# Reshaping a nanobody against a Robbsia andropogonis thioesterase

The surface this nanobody covers on the Robbsia andropogonis thioesterase combines a helix rich in hydrophobic side chains with a neighboring strand and loop. The binder's CDR1 and CDR2 loops meet the helix, CDR3 runs along the strand and reaches across to the helix, and framework residues touch the loop.

Target sequence: MDAYGHVNNSMYFVYMDQLRILWLESLGLQRPVGQGPAVVNAFMNYRRQLIYPADIICTLYAKPPGRSSMNTRFDVRRQDQPDVVVSDGGATVVWTDYALGQSVPLPDALRARLPAPLA

Starting nanobody: QVQLQESGGGTVQPGGSLKLSCSAAPEIASRILLMGWFRQAPGQEREFVAGIARIRGPTYYADSVKGRFTISRDNAMNAVYLQMNSVKAEDTAVYYCAAFVAASLEIPLTALDYWGQGTQVTVSS

Here is the predicted structure of the unmutated complex.
Amino acid sequence: MDAYGHVNNSMYFVYMDQLRILWLESLGLQRPVGQGPAVVNAFMNYRRQLIYPADIICTLYAKPPGRSSMNTRFDVRRQDQPDVVVSDGGATVVWTDYALGQSVPLPDALRARLPAPLA
Amino acid sequence: QVQLQESGGGTVQPGGSLKLSCSAAPEIASRILLMGWFRQAPGQEREFVAGIARIRGPTYYADSVKGRFTISRDNAMNAVYLQMNSVKAEDTAVYYCAAFVAASLEIPLTALDYWGQGTQVTVSS
Repeated sequence: MDAYGHVNNSMYFVYMDQLRILWLESLGLQRPVGQGPAVVNAFMNYRRQLIYPADIICTLYAKPPGRSSMNTRFDVRRQDQPDVVVSDGGATVVWTDYALGQSVPLPDALRARLPAPLA
Repeated sequence: QVQLQESGGGTVQPGGSLKLSCSAAPEIASRILLMGWFRQAPGQEREFVAGIARIRGPTYYADSVKGRFTISRDNAMNAVYLQMNSVKAEDTAVYYCAAFVAASLEIPLTALDYWGQGTQVTVSS
């Protein structure tokens, strides 16, 4: 939020990140020591100005995964105009061995919760 | 239904201190992503005051309150607090607790804003 009564554009990234992290944590993934998600790309398209105060709905969804990667998508709408996308975005997450700096396969439990490839 | 309940409002002298509390209903507490405070003075638009992300998140402050107000939380109680120090006349407002809450934990996940009913803070001698 900024002091001018507009939803700050950077706050959309915060909403997106918090929603993705909450979801991943909810899966109860057993993480091998030193392995986990790394965001390698994130983007946001600002289609319409959102003037505060405004009640919003945000939605996080995912595309079919790669071997090591997960593409998430995100949109923001007003609660009183749910058919109109105000902003949309996404993030690419790569499962990473942090010490080696190398990608590793997505955990099987995570893959099971994502859409099937080429569905 | 009341999902967020503010408390701690009241009258305080200029330069004084006051602590606001907001507790989340049990049915939403585990899905809260961000919580924070907004305020609205008569004839003014509601403005952001302070916020905190639930998961290892940073704190955020409006420039007008930096150095004077501190936001904190207690995840065990699913509550957020606003410590208001060195208050000024311009801090007089109704203070609203707000939370950004995931509706479910399955993709596609949606999240919505929830608002408290507000608590009055009045700065007067």

Every structure and outcome here is computed, with no measurement of affinity behind it. Each variant changes the binder and is compared with the incumbent, the best design so far. Numbering is sequential along each chain, rather than by an antibody scheme.

## Thr110Phe

What does an aromatic ring do at this CDR3 position?

Prediction: Binding is weaker. The binder's threonine rests against target Thr59, and phenylalanine keeps that contact while adding target Ile57. The added contact leaves the loss unexplained, though a rigid ring may be awkward beside the strand. Thr110 stays.

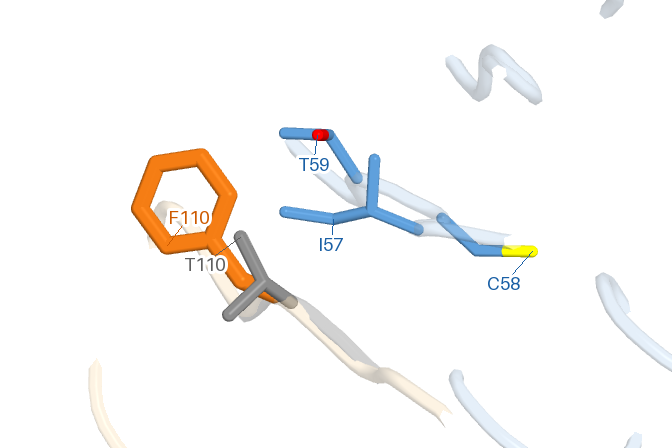
Thr110Phe beside target Ile57, Cys58 and Thr59, with the old side chain gray, the new one orange and target residues blue. Each close-up shows one of several predicted models, with close polar atoms joined by dashes; the text counts only contacts that most of the models share.

## Ala53Gly

How does CDR2 respond to losing a methyl group?

Prediction: The variant binds more weakly. Alanine sits against Gln18 on the target helix, which glycine hardly reaches. Lost packing and a more flexible backbone could both contribute, and Ala53 remains.

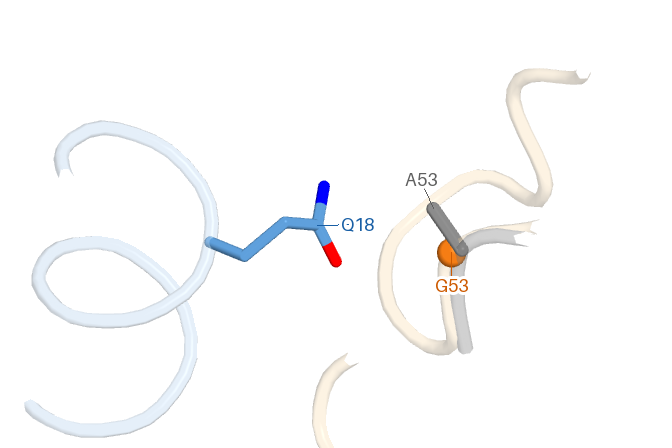
Ala53Gly near target Gln18.

## Ile107Leu

Does moving a side-chain branch matter in CDR3?

Prediction: Binding is stronger. Isoleucine touches target Trp23 and Tyr61, while leucine keeps Trp23 and trades Tyr61 for Leu60. Its shape may fit better between helix and strand. Elsewhere, binder Asp113 gains contact with target Asp55, while binder Trp115 loses its hydrogen bond to that residue. This variant becomes the incumbent.

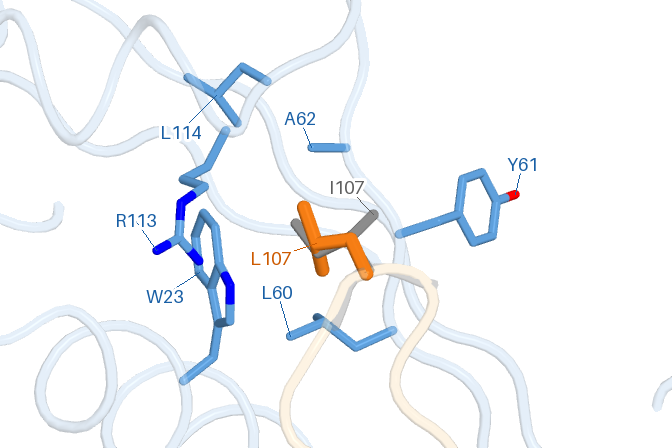
Ile107Leu among target Trp23, Leu60, Tyr61 and nearby residues.

## Leu33Ile + Arg56Tyr + Phe100Leu

What happens with a swap in each CDR?

Prediction: Together they strengthen binding. In CDR1, Ile33 touches target Gln18, Leu19 and Leu22, as leucine did. In CDR2, Arg56 has no consistent partner, whereas tyrosine lies against target Ile21 and hydrogen-bonds to Glu25. In CDR3, Leu100 retains phenylalanine's contact with target Tyr15 but gives up Cys58.

Tyrosine's ring and hydroxyl plausibly suit a hydrophobic residue next to an acidic one, but no swap is tested alone, so the credit is shared. All three carry forward.

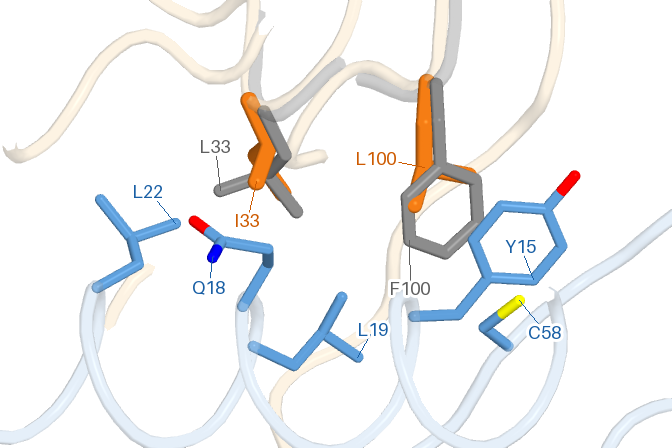
Leu33Ile and Phe100Leu with target Tyr15, Gln18, Leu19, Leu22 and Cys58.

## Leu105Thr

How does a smaller, more polar residue fare here in CDR3?

Prediction: Stronger binding results. Leucine contacts target Leu22 and Ser26, while threonine only grazes Ser26. Binder Arg46 and Phe48 also lose contact with target Pro53 and Val7, respectively. These losses do not explain the gain, although threonine may be more comfortable at a partly exposed rim. Thr105 joins the incumbent.

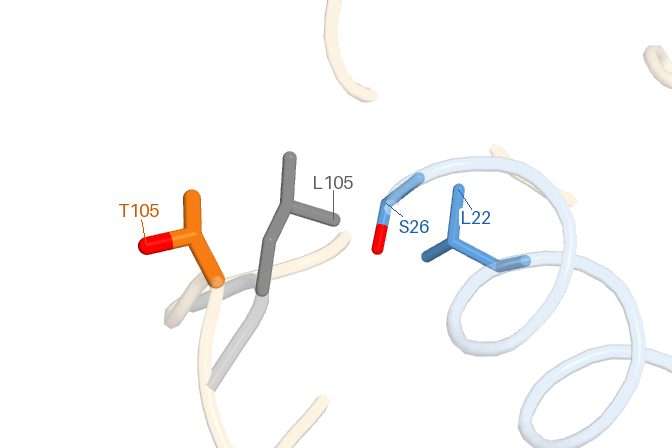
Leu105Thr near target Leu22 and Ser26.

## Pro108Thr

What follows from replacing this CDR3 proline?

Prediction: Binding weakens. Both residues merely brush target Thr59, Leu60 and Tyr61, so the contacts offer no explanation. Proline restricts the backbone and may hold the loop in a useful shape. It stays.

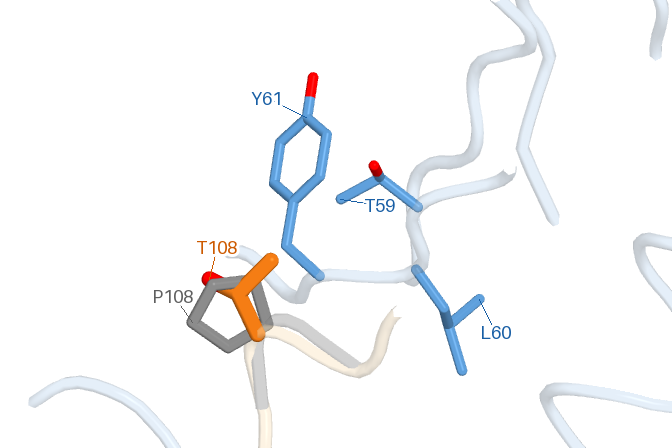
Pro108Thr beside target Thr59, Leu60 and Tyr61.

## Thr110Leu

How does leucine compare with threonine along the strand?

Prediction: Binding is essentially unchanged. Leucine rests on target Thr59 just as threonine does, and binder Phe48 picks up target Val7. With phenylalanine's earlier result, this suggests that extra hydrophobic bulk earns nothing here. The incumbent keeps Thr110.

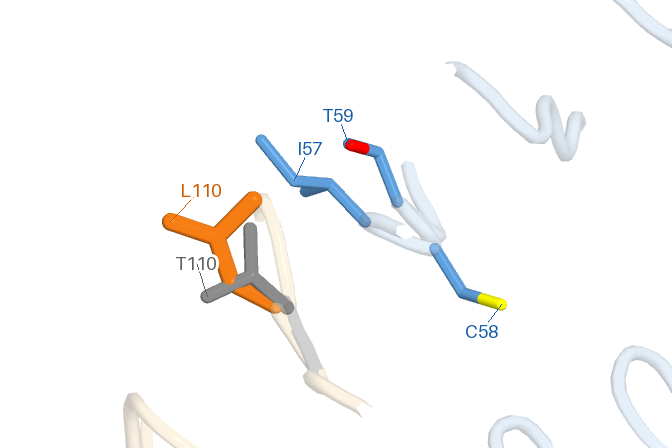
Thr110Leu beside target Ile57, Cys58 and Thr59.

## Leu109Asp

What does a negative charge do at this point in CDR3?

Prediction: Binding is far weaker. Leucine nestles against target Leu19, Leu22 and Trp23, and its backbone hydrogen-bonds to that of target Leu60. Aspartate preserves the backbone bond but loses the hydrophobic contacts, and other contacts shift, with binder Ile55 leaving target Leu22. A carboxylate probably pays heavily for shedding water beside this nonpolar patch. Leu109 is retained.

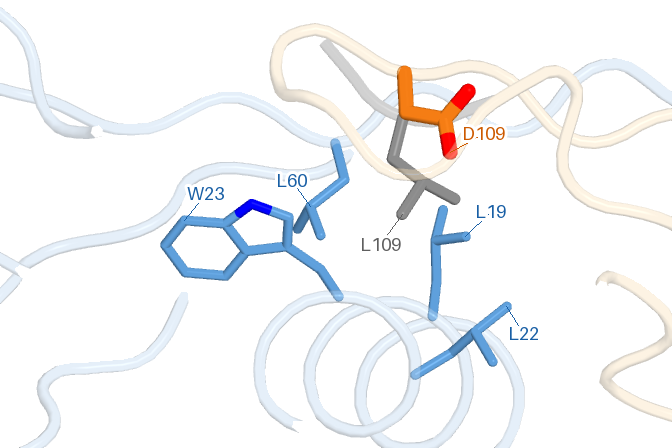
Leu109Asp with target Leu19, Leu22, Trp23 and Leu60.

## Ile55Trp

How does CDR2 handle a much larger side chain?

Prediction: The swap weakens binding. Isoleucine lies across target Ile21, Leu22 and Glu25. Tryptophan keeps Ile21 and Leu22, leaves Glu25, and adds packing and a backbone hydrogen bond with target Gln18. Despite some further new contacts, binder Tyr56 and Tyr60 lose their hydrogen bonds to target Glu25 and Gln18, respectively. The large ring may unsettle its neighbors, and Ile55 stays.

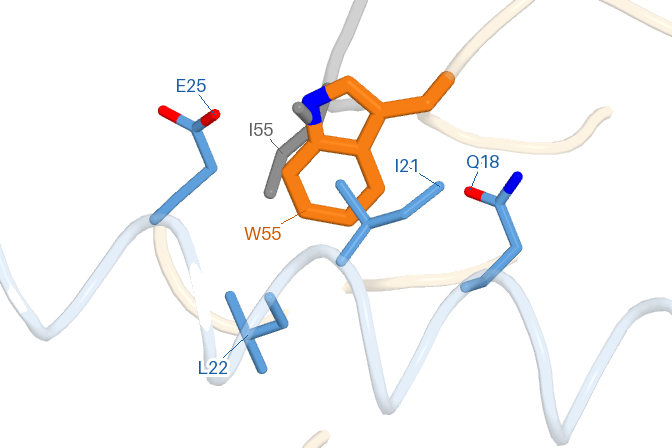
Ile55Trp against target Gln18, Ile21, Leu22 and Glu25.

## Tyr60Ile + Leu109Asp + Thr110Gln

What comes of combining a CDR2 swap with two in CDR3?

Prediction: This variant binds much more weakly. Binder Ile60 still touches target Val14 but lacks tyrosine's hydrogen bond to Gln18. Binder Asp109 again keeps its backbone bond while losing target Leu19, Leu22 and Trp23. Binder Gln110 maintains contact with target Thr59 and adds a hydrogen bond to it.

Leu109Asp alone causes a large predicted loss and could account for this one, leaving the other swaps' effects unresolved. None is kept.

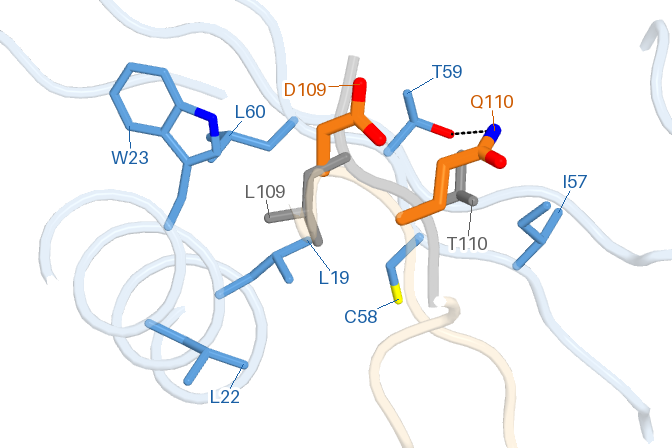
Leu109Asp and Thr110Gln with target Leu19, Leu22, Trp23 and strand residues Ile57 to Leu60.

## Leu112Val

Does shortening this CDR3 side chain make a difference?

Prediction: Binding stays about the same. Valine reaches target Ile57 and Gln79, as leucine does, so the extra length appears dispensable. Binder Phe48 gains target Val7 and binder Thr110 gains Ile57, without evident benefit. Leu112 remains.

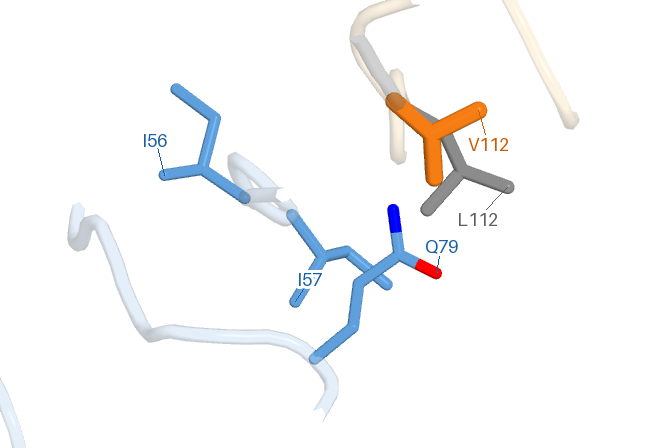
Leu112Val near target Ile56, Ile57 and Gln79.

## Leu112Ile

What about leucine's isomer at the same position?

Prediction: There is no clear change in binding. Isoleucine also meets target Ile57 and Gln79, suggesting that branching matters little here. Binder Phe48 gains target Val7, while binder Ala111 loses Leu19. The incumbent stands.

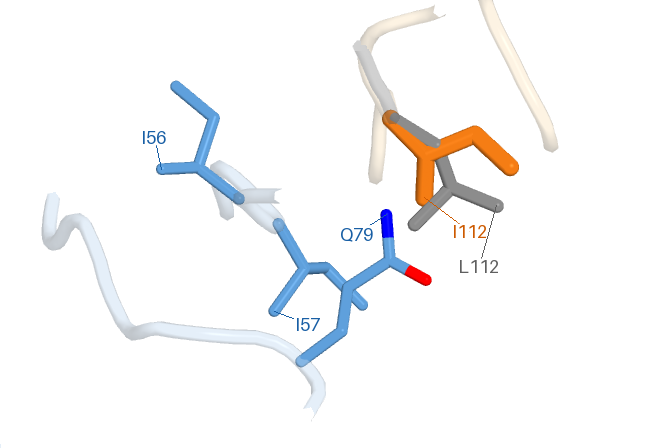
Leu112Ile near target Ile56, Ile57 and Gln79.

## Leu112Lys

And how does a positive charge fare there?

Prediction: Binding is comparable to the incumbent's. Lysine preserves the contacts with target Ile57 and Gln79, perhaps using its hydrocarbon stem while its charge stays in water. Binder Thr105 gains packing and a backbone hydrogen bond with target Ser26, to no apparent advantage. Leu112 is kept.

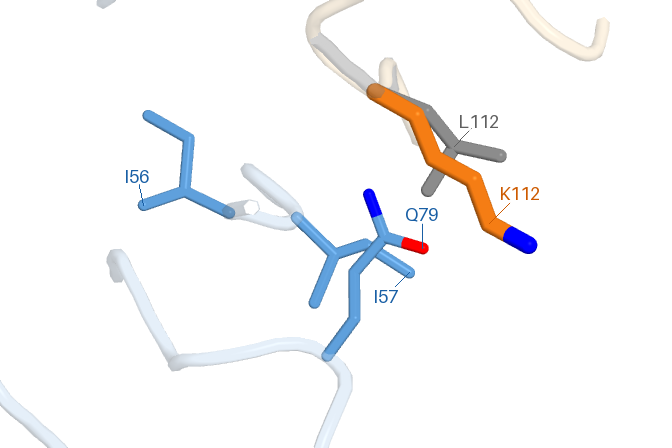
Leu112Lys near target Ile56, Ile57 and Gln79.

## Ala111Val

What is the effect of enlarging this CDR3 alanine?

Prediction: Binding becomes far weaker. Both residues touch target Leu19 and form a backbone hydrogen bond with Cys58. Other contacts shift, and binder Tyr60 loses its hydrogen bond to target Gln18, but that hardly explains so large a drop. With the backbone held against the strand, there may be too little room for valine's branch. Ala111 stays.

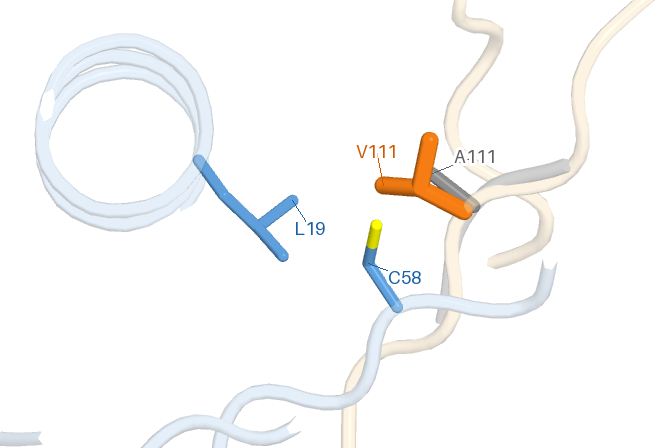
Ala111Val beside target Leu19 and Cys58.

## Tyr60Trp

How does a different aromatic residue behave in CDR2?

Prediction: Binding holds roughly level. Tyrosine touches target Val14 and hydrogen-bonds to Gln18, whereas tryptophan lies against both without that bond. Binder Ile33 and Leu34 also gain target Leu19 and Gln18, respectively. Added packing may offset the missing bond. Tyr60 remains.

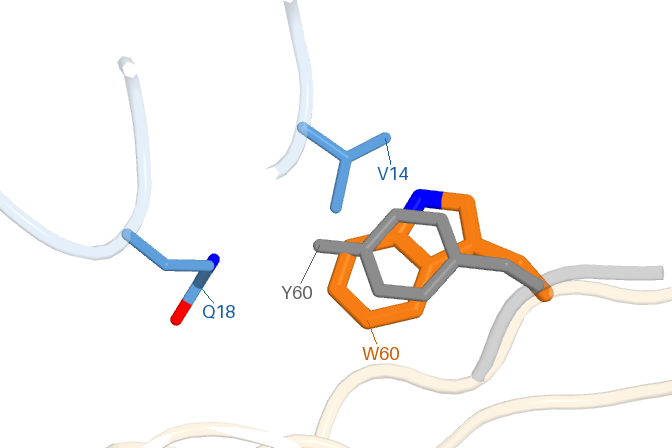
Tyr60Trp with target Val14 and Gln18.

## The best design and what the target wants

The best design carries Leu33Ile + Arg56Tyr + Phe100Leu + Leu105Thr + Ile107Leu. Its predicted binding is far stronger than the starting nanobody's, and its interface is modelled with confidence.

Final nanobody: QVQLQESGGGTVQPGGSLKLSCSAAPEIASRIILMGWFRQAPGQEREFVAGIARIYGPTYYADSVKGRFTISRDNAMNAVYLQMNSVKAEDTAVYYCAALVAASTELPLTALDYWGQGTQVTVSS

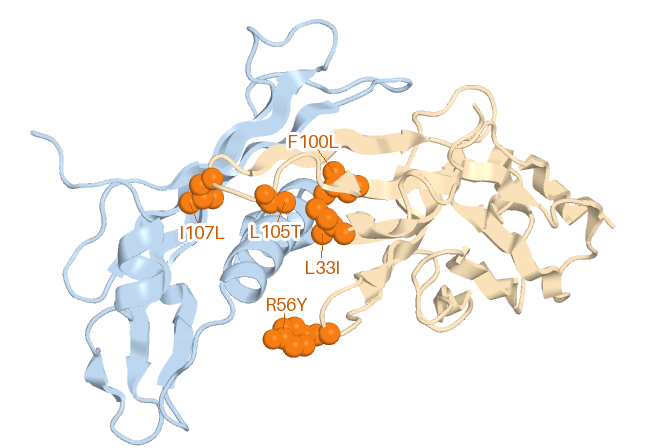
The final complex, with the target pale blue, the binder pale orange and side chains that differ from the start as orange spheres.

The predictions favor a CDR3 that pairs its backbone with the target strand while fitting nonpolar side chains against the helix. Binder Leu109 covers target Leu19, Leu22 and Trp23, with Leu107 alongside and a small Ala111 against target Leu19. The binder also does better with proline than threonine at 108, and with threonine than leucine at 105.

In CDR2, the predictions favor Ala53 against target Gln18, a moderately sized Ile55 on the helix, and either tyrosine or tryptophan at 60 over target Val14. Binder Tyr56, which bonds to target Glu25, is supported only together with Ile33 and Leu100.

Binder position 112 is permissive, accepting leucine, valine, isoleucine or lysine, and 110 takes threonine or leucine. Above all, the models argue against aspartate at binder position 109 and valine at 111, and also against glycine at 53, tryptophan at 55 and phenylalanine at 110.